Substitutions in a minibinder against 7-carboxy-7-deazaguanine synthase

The target is 7-carboxy-7-deazaguanine synthase from Bacillales.

Target sequence: MILLHEEGIDTALETQGTMYQEWFLKIDDLTISPKPPSSNMKTDFTKLTRILDELKNGNRLQHASLKVVIFDDRDLAYAKDVHAKYPELPFYLQVGNDDTTTADDAYLLTHLLKKYEALVDQVAQDPDLNRVRVLPQLHTLLWGNKRGV

Starting binder: NGRTVRLEELTVEYDERRGTATVEMTLIVTDDDGDERIVILEDTVPIDDDDDDDDVRVVEFPPPSSLSEYILAFLAAAIAVAAAGRVRVRFRR

Folding the sequences together gives this model.
């Protein structure tokens, strides 16, 4: 979903980074979230690099960041490759919720907390992930999978 | 494990236009060899800025000494901000 910039209003957008749009230059907080291997998607780095080059040419790269959702070690290895390719961008790792159908909120909370702790621990011991930001899924920690029910 | 963890900074930044607060904890992790790494824990949570205009809640924690204890303090701080709005976080001591 894409929000258009309006005068005097901070705008934020999350995109998968598969297609450049000229109005990206007007976004105050642009998060680019390429899909990791566990999603069975393959990143087209030519298109991603083009998007970042357009942002740089428009002097808006400082408003962009990269985020990778992590479900497993393969996704983490992919995230390190993305970070290494674009080290000039702030980089975020987010815990992926791999059980979106459970109604057992106590189980889900414990499961996601353990995944968050494990991800933070992996970042803490990896020099290739120095200064990356680690996001929990706080919404799911608080509300479970019941959003919109 | 012989690594050490210390708090570099904890901040809560409020964005009234979006109705959110961003909680950020920056940790310095030093391994056995003395190499330092920076780990940043961050989350942005919704807040209700209209209802809490006079009071700032202080949330205090025992001084954490391990990565796990810092993670719990971070999550508790983010939850407190989401629940109460304006929060000042302190580590006791």
């Amino acid at each position: 979903m894409i929000l258009l910039h309006e005068e005097g209003i901070d705008t934020a957008l999350e995109t998968q980074g598969t297609m450049y749009q000229e109005w990206f230059l007007k976004i105050d907080d642009l998060t680019i979230s390429p899909k990791p291997p566990s999603s069975n998607m393959k990143t087209d780095f030519t298109k991603l690099t083009r998007i970042l080059d357009e942002l740089k040419n428009g002097n808006r790269l400082q408003h962009a960041s990269l985020k990778v959702v992590i479900f497993d070690d393969r996704d983490l290895a992919y995230a390190k490759d993305v970070h290494a390719k674009y080290p000039e961008l702030p980089f975020y790792l987010q815990v992926g919720n791999d059980d979106t159908t459970t109604a057992d909120d106590a189980y889900l909370l414990t499961h996601l907390l353990k995944k968050y702790e494990a991800l933070v621990d992996q970042v803490a011991q990896d020099p290739d992930l120095n200064r990356v930001r680690v996001l929990p899924q706080l919404h799911t920690l608080l509300w479970g999978n019941k959003r919109g029910v | 494990n012989g690594r050490t963890v210390r708090l570099e900074e904890l901040t809560v930044e409020y964005d009234e236009r979006r109705g959110t607060a961003t909680v950020e904890m920056t940790l310095i992790v030093t391994d056995d060899d003395g190499d330092e790494r920076i780990v940043i824990l961050e989350d942005t949570v919704p807040i209700d800025d209209d209802d809490d205009d006079d009071d700032v809640r202080v949330v205090e924690f025992p001084p954490p000494s391990s990565l796990s204890e810092y993670i719990l303090a971070f999550l508790a701080a983010a939850i407190a901000v989401a629940a109460a709005g304006r929060v000042r976080v302190r580590f006791r001591r």

All structures and changes in binding described here come from prediction, not from measurement.

Round 1 makes I38Y, D43N, V45A and I71P in the starting binder, our first parent. On the third strand, I38 touches target N130 and R131, D43 meets target P136 and L138, and V45 grazes L138. Helical I71 rests on target Y116, E117 and V120. Predicted binding is weaker, so the parent stays. Y38, N43 and P71 keep those contacts, but binder L67 loses target V120 and V29 loses target A124. Proline, lacking a backbone NH, may disturb the helix.

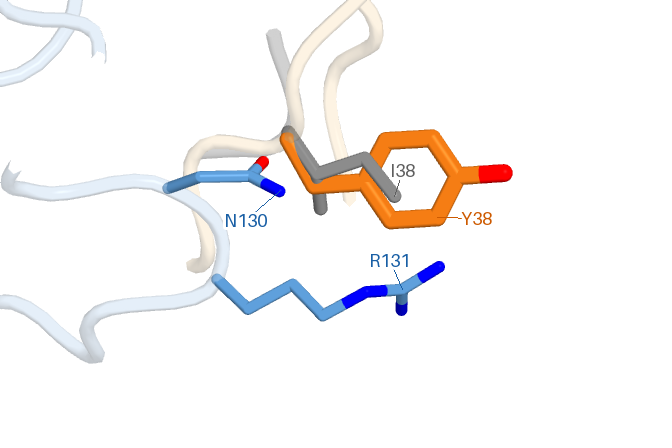
I38Y beside target N130 and R131, with the old side chain gray, the new one orange and target residues blue. Only one of the repeated predictions is pictured each time, with dashes for its possible hydrogen bonds; the text goes by what most predictions agree on, which may be fewer bonds.

Round 2 tries E24D, V39W and L75W. E24 forms a salt bridge with target R133, V39 sits against target V123 and A124, and helical L75 touches target Y116 and P136. The modelled interface deteriorates sharply, and the set is dropped. No reliable placement emerges, perhaps because two tryptophans overfill spaces suited to smaller groups.

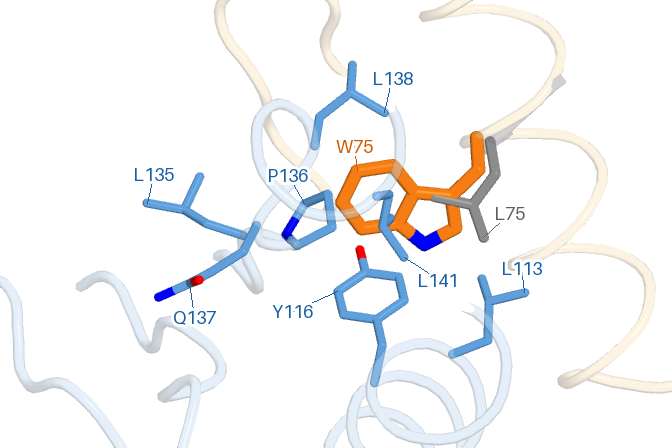
L75W overlaid on the parent's pose, near target Y116, P136 and L141.

Round 3 combines I40W, F74L and A78R. I40 pairs its backbone with target V132 and V134 and lies against R131 and R133. On the helix, F74 contacts target Y116 and P136, while A78 skims target L138. Predicted binding is far weaker, and the parent stands. The docking is uncertain, but added bulk at the strand pairing or a charge beside leucine could be responsible.

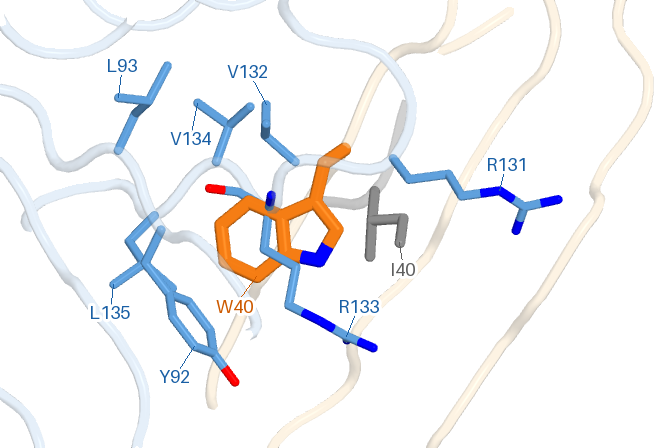
I40W superimposed on the parent's pose, near target R131 through L135.

Round 4 joins I38Y and F74L, at the contacts described above, with E42W. E42 touches target Y92 and L135, salt-bridges to R133 and pairs its backbone with V134. This is predicted to weaken binding and is not kept. W42 retains the backbone bond without the salt bridge. L74 hardly reaches target Y116 and P136, and binder L75 loses both, suggesting that phenylalanine helps seat the helix.

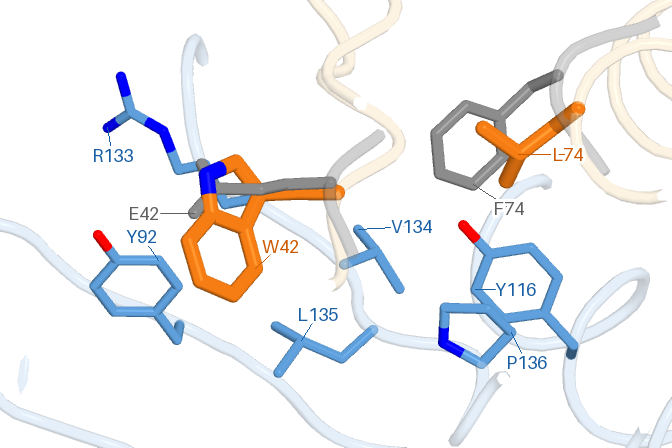
E42W and F74L with target Y92, Y116, R133 and P136.

Round 5 rewrites the pairing strand with I38A, I40E, L41Q and E42F. L41 contacts target V120, while the other three form backbone bonds along target N130 to V134. The modelled interaction gets much weaker, leaving the parent in place. No trustworthy complex appears. Removing three branched hydrophobic side chains plausibly costs both packing and strand stability.

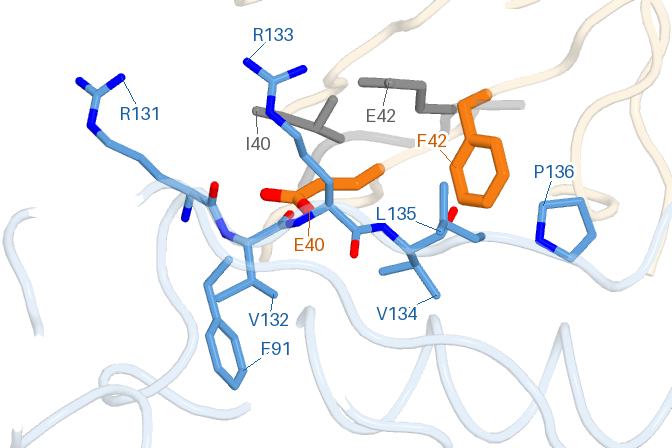
E42F and I40E laid onto the parent's pose, along target R131 through P136.

Round 6 alters the helix with L67I, I71K and L72K. L67 and I71 share target V120, and L72 brushes target E117. Predicted binding is much weaker, and these are discarded. The binder's position becomes unclear. Although target E117 is acidic, lysine at 71 would probably bury a charge against Y116 and V120.

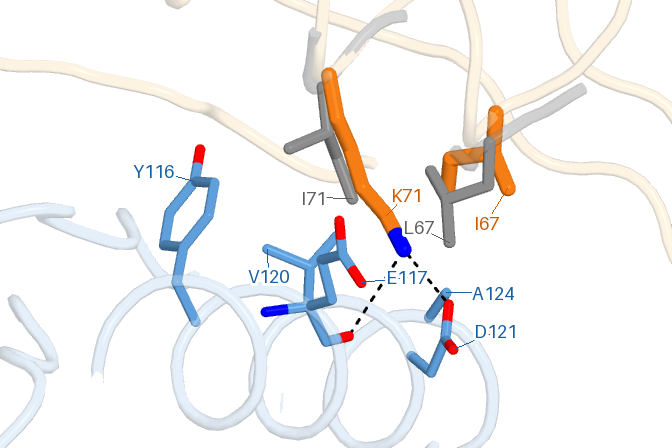
I71K and L67I near target Y116, E117 and V120.

Round 7 tests R17Y, V29L and V45H. Loop residue R17 salt-bridges to target D10, strand residue V29 touches target A124, and V45 lightly meets target L138. The modelled interface deteriorates, so the parent remains. Y17 shifts to target G8 and I9, L29 keeps A124, and H45 grazes L138 and W143. The lost salt bridge may contribute, but it is not tested alone.

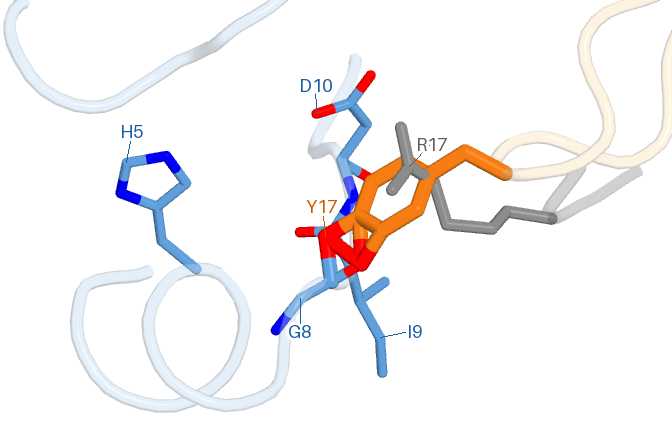
R17Y beside target G8, I9 and D10.

Round 8 introduces V29E, I40H and L75I, where the parent touches target A124, R131 to V134, and Y116 and P136, respectively. The set is predicted to weaken binding greatly and is left behind. The model cannot settle on a pose. Two hydrophobic contacts turn polar, and isoleucine favors helices less than leucine does, so several causes are possible.

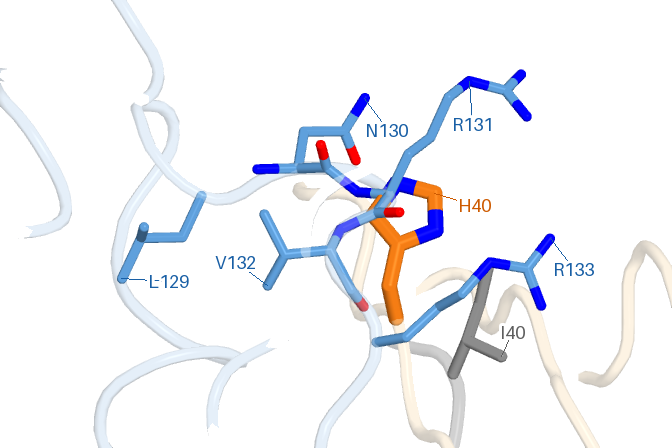
I40H placed on the parent's pose, near target N130 through R133.

Round 9 makes R3Y, E42S, D43E and V59L. R3, on the first strand, salt-bridges to target D121, as E42 does to target R133. D43 touches target P136 and L138, and V59 has no persistent contact. The modelled interface improves, and this becomes the parent. Y3 hydrogen-bonds to target D121 and lies across A124 and Q125. E43 gains a hydrogen bond to the target's L138 backbone, while S42 keeps its pairing with V134. The broader packing and new hydrogen bonds may outweigh two lost salt bridges, though no single substitution can take the credit.

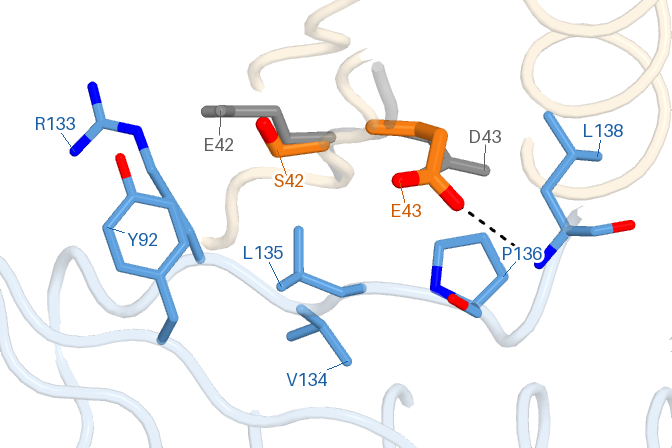
E42S and D43E with target R133, V134, P136 and L138.

Round 10 applies R17H, E24D and V29A to this parent. R17 bonds with target G8 and D10, E24 with target R133, and V29 touches target A124. Predicted binding is essentially unchanged, and the parent is retained. H17 touches D10 without a salt bridge, while D24 and A29 keep their partners. The loop's salt bridge therefore looks dispensable here, which makes it a doubtful sole explanation for round 7.

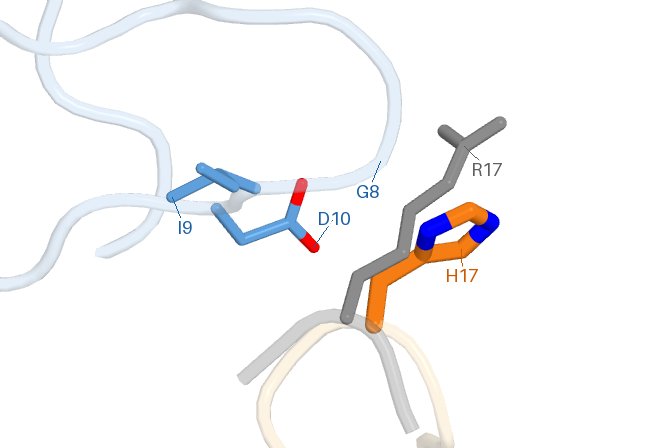
R17H near target G8, I9 and D10.

Round 11 puts in three leucines, R17L, V39L and I71L. The old residues touch, in turn, target G8 and D10, V123 and A124, and Y116, E117 and V120. The modelled interaction gets weaker, and none is adopted. L17 keeps only packing against D10, while L39 and L71 retain their partners. The contacts explain little, although side-chain shape may matter against the target helix.

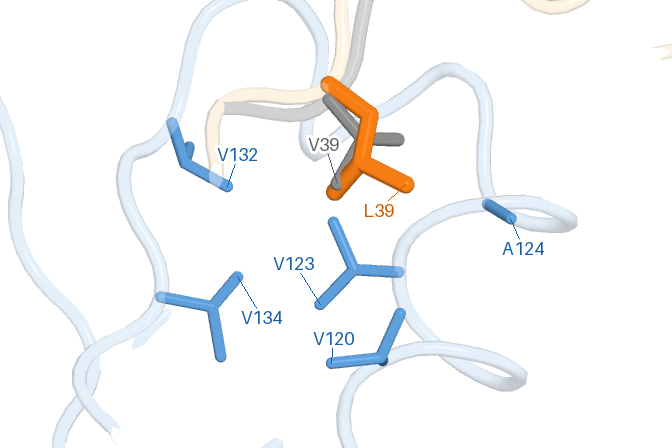
V39L among target V120, V123 and A124.

Round 12 brings Y3Q, V39I, S42A and V45A. Y3 covers target D121, A124 and Q125, V39 meets target V123 and A124, S42 lies along target R133 and V134, and V45 skims target L138. Predicted binding is weaker, so the parent holds. Q3 only brushes D121 and A124, and binder I79 loses target L138. The other three substituted positions keep their contacts, making the missing tyrosine a likely contributor.

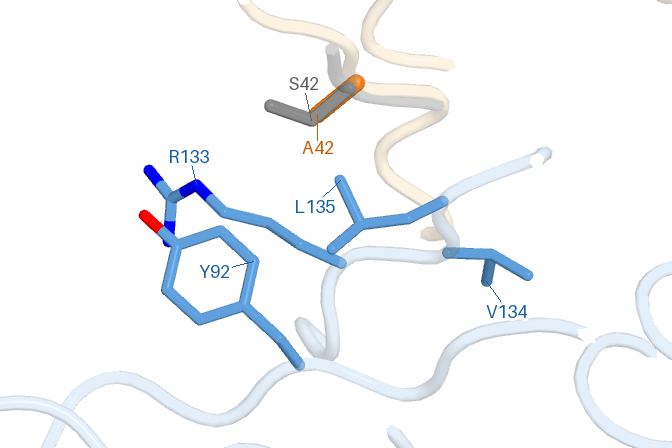
S42A beside target R133, V134 and L135.

Round 13 tries Y3K, E43R, V45T and I79T. Y3 hydrogen-bonds to target D121 and E43 to the target's L138 backbone. V45 grazes that leucine, and helical I79 contacts both it and target L142. The modelled interface deteriorates severely, and the set is rejected. K3 touches only target Q125, R43 loses the hydrogen bond, T45 loses steady contact and T79 keeps only L142. Reversing the charge at 43 while stripping hydrophobic cover from L138 probably adds to the cost at position 3.

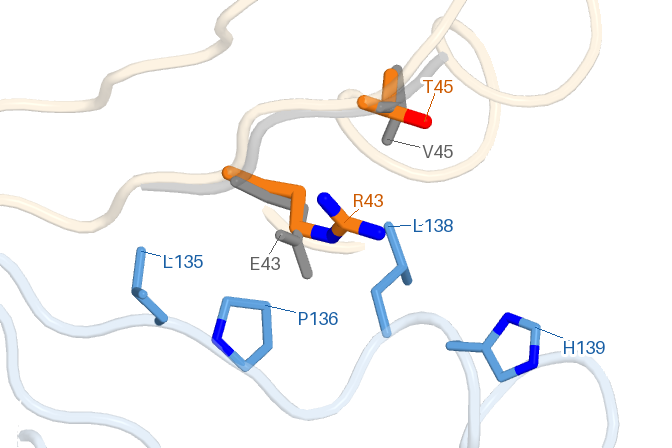
E43R and V45T near target P136, L138 and H139.

Round 14 combines R17Y, R37Y, I40N and S42L. R17 engages target G8 and D10, and strand residue R37 bonds to the target's A124 backbone and touches P127 and N130. I40 and S42 pair with the target strand. The modelled interaction gets far weaker, and the parent stays. No dependable arrangement is found, as with every set replacing I40. Its strand-favoring isoleucine may be important, though it never changes alone.

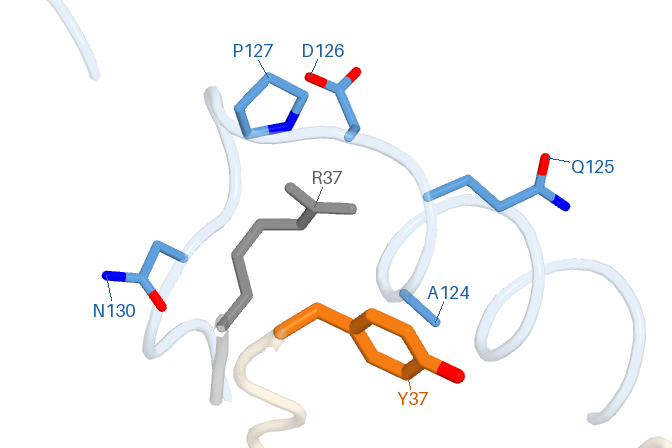
R37Y overlaid on the parent's pose, near target A124, P127 and N130.

Round 15 makes D15N, A82K and A83F. D15, on the first strand, sits close to the like-charged target D10, and neither helical alanine has a lasting contact. Predicted binding is stronger, and all three are kept. N15 only brushes D10, K82 reaches target L142, F83 lies against target L142 and W143, and binder L75 gains target L141. Relieved repulsion and a larger hydrophobic contact could both help.

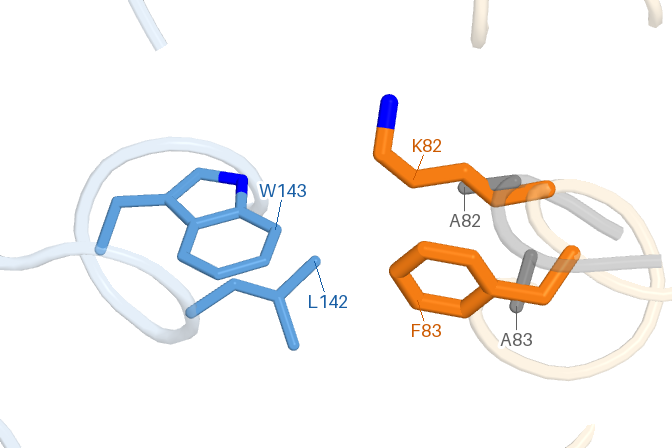
A83F and A82K beside target L142 and W143.

This is the best design overall. It carries R3Y, E42S, D43E, V59L, D15N, A82K and A83F, and is predicted to bind more strongly than the start, with a confidently modelled interface.

Final binder: NGYTVRLEELTVEYNERRGTATVEMTLIVTDDDGDERIVILSETVPIDDDDDDDDVRVLEFPPPSSLSEYILAFLAAAIAVKFAGRVRVRFRR

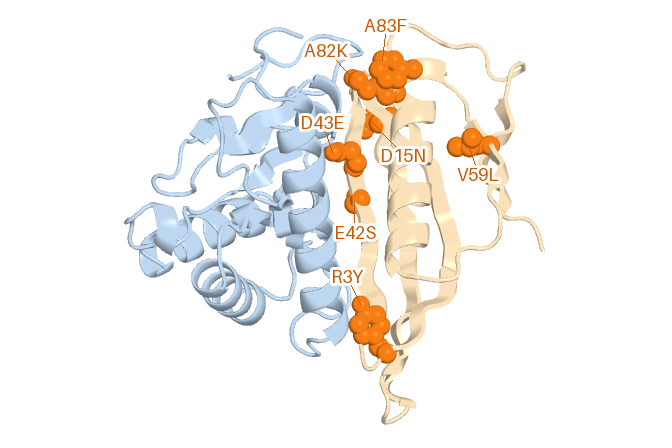
The whole final complex, with the target pale blue, the binder pale orange and side chains that differ from the start as orange spheres.

For this target, the predictions favor a binder strand that pairs with target R131 to V134 through positions 38, 40 and 42, with isoleucine at 40, valine at 39 and serine tolerated at 42. Alongside it, they favor a hydrophobic helix face: L67, I71, F74 and L75 over target Y116, V120 and P136, then I79 and F83 over target L138, L142 and W143, with K82 also reaching L142. At the edges, the preferred binder has tyrosine at 3 against target D121 to Q125, glutamate at 43 reaching the target's L138 backbone, and a neutral residue at 15 near target D10.

The predictions argue against proline in the helix, charged or polar replacements for the central hydrophobic residues, and tryptophan at 39, 40 or 75. Because substitutions always came in groups, each preference at a single position remains an inference.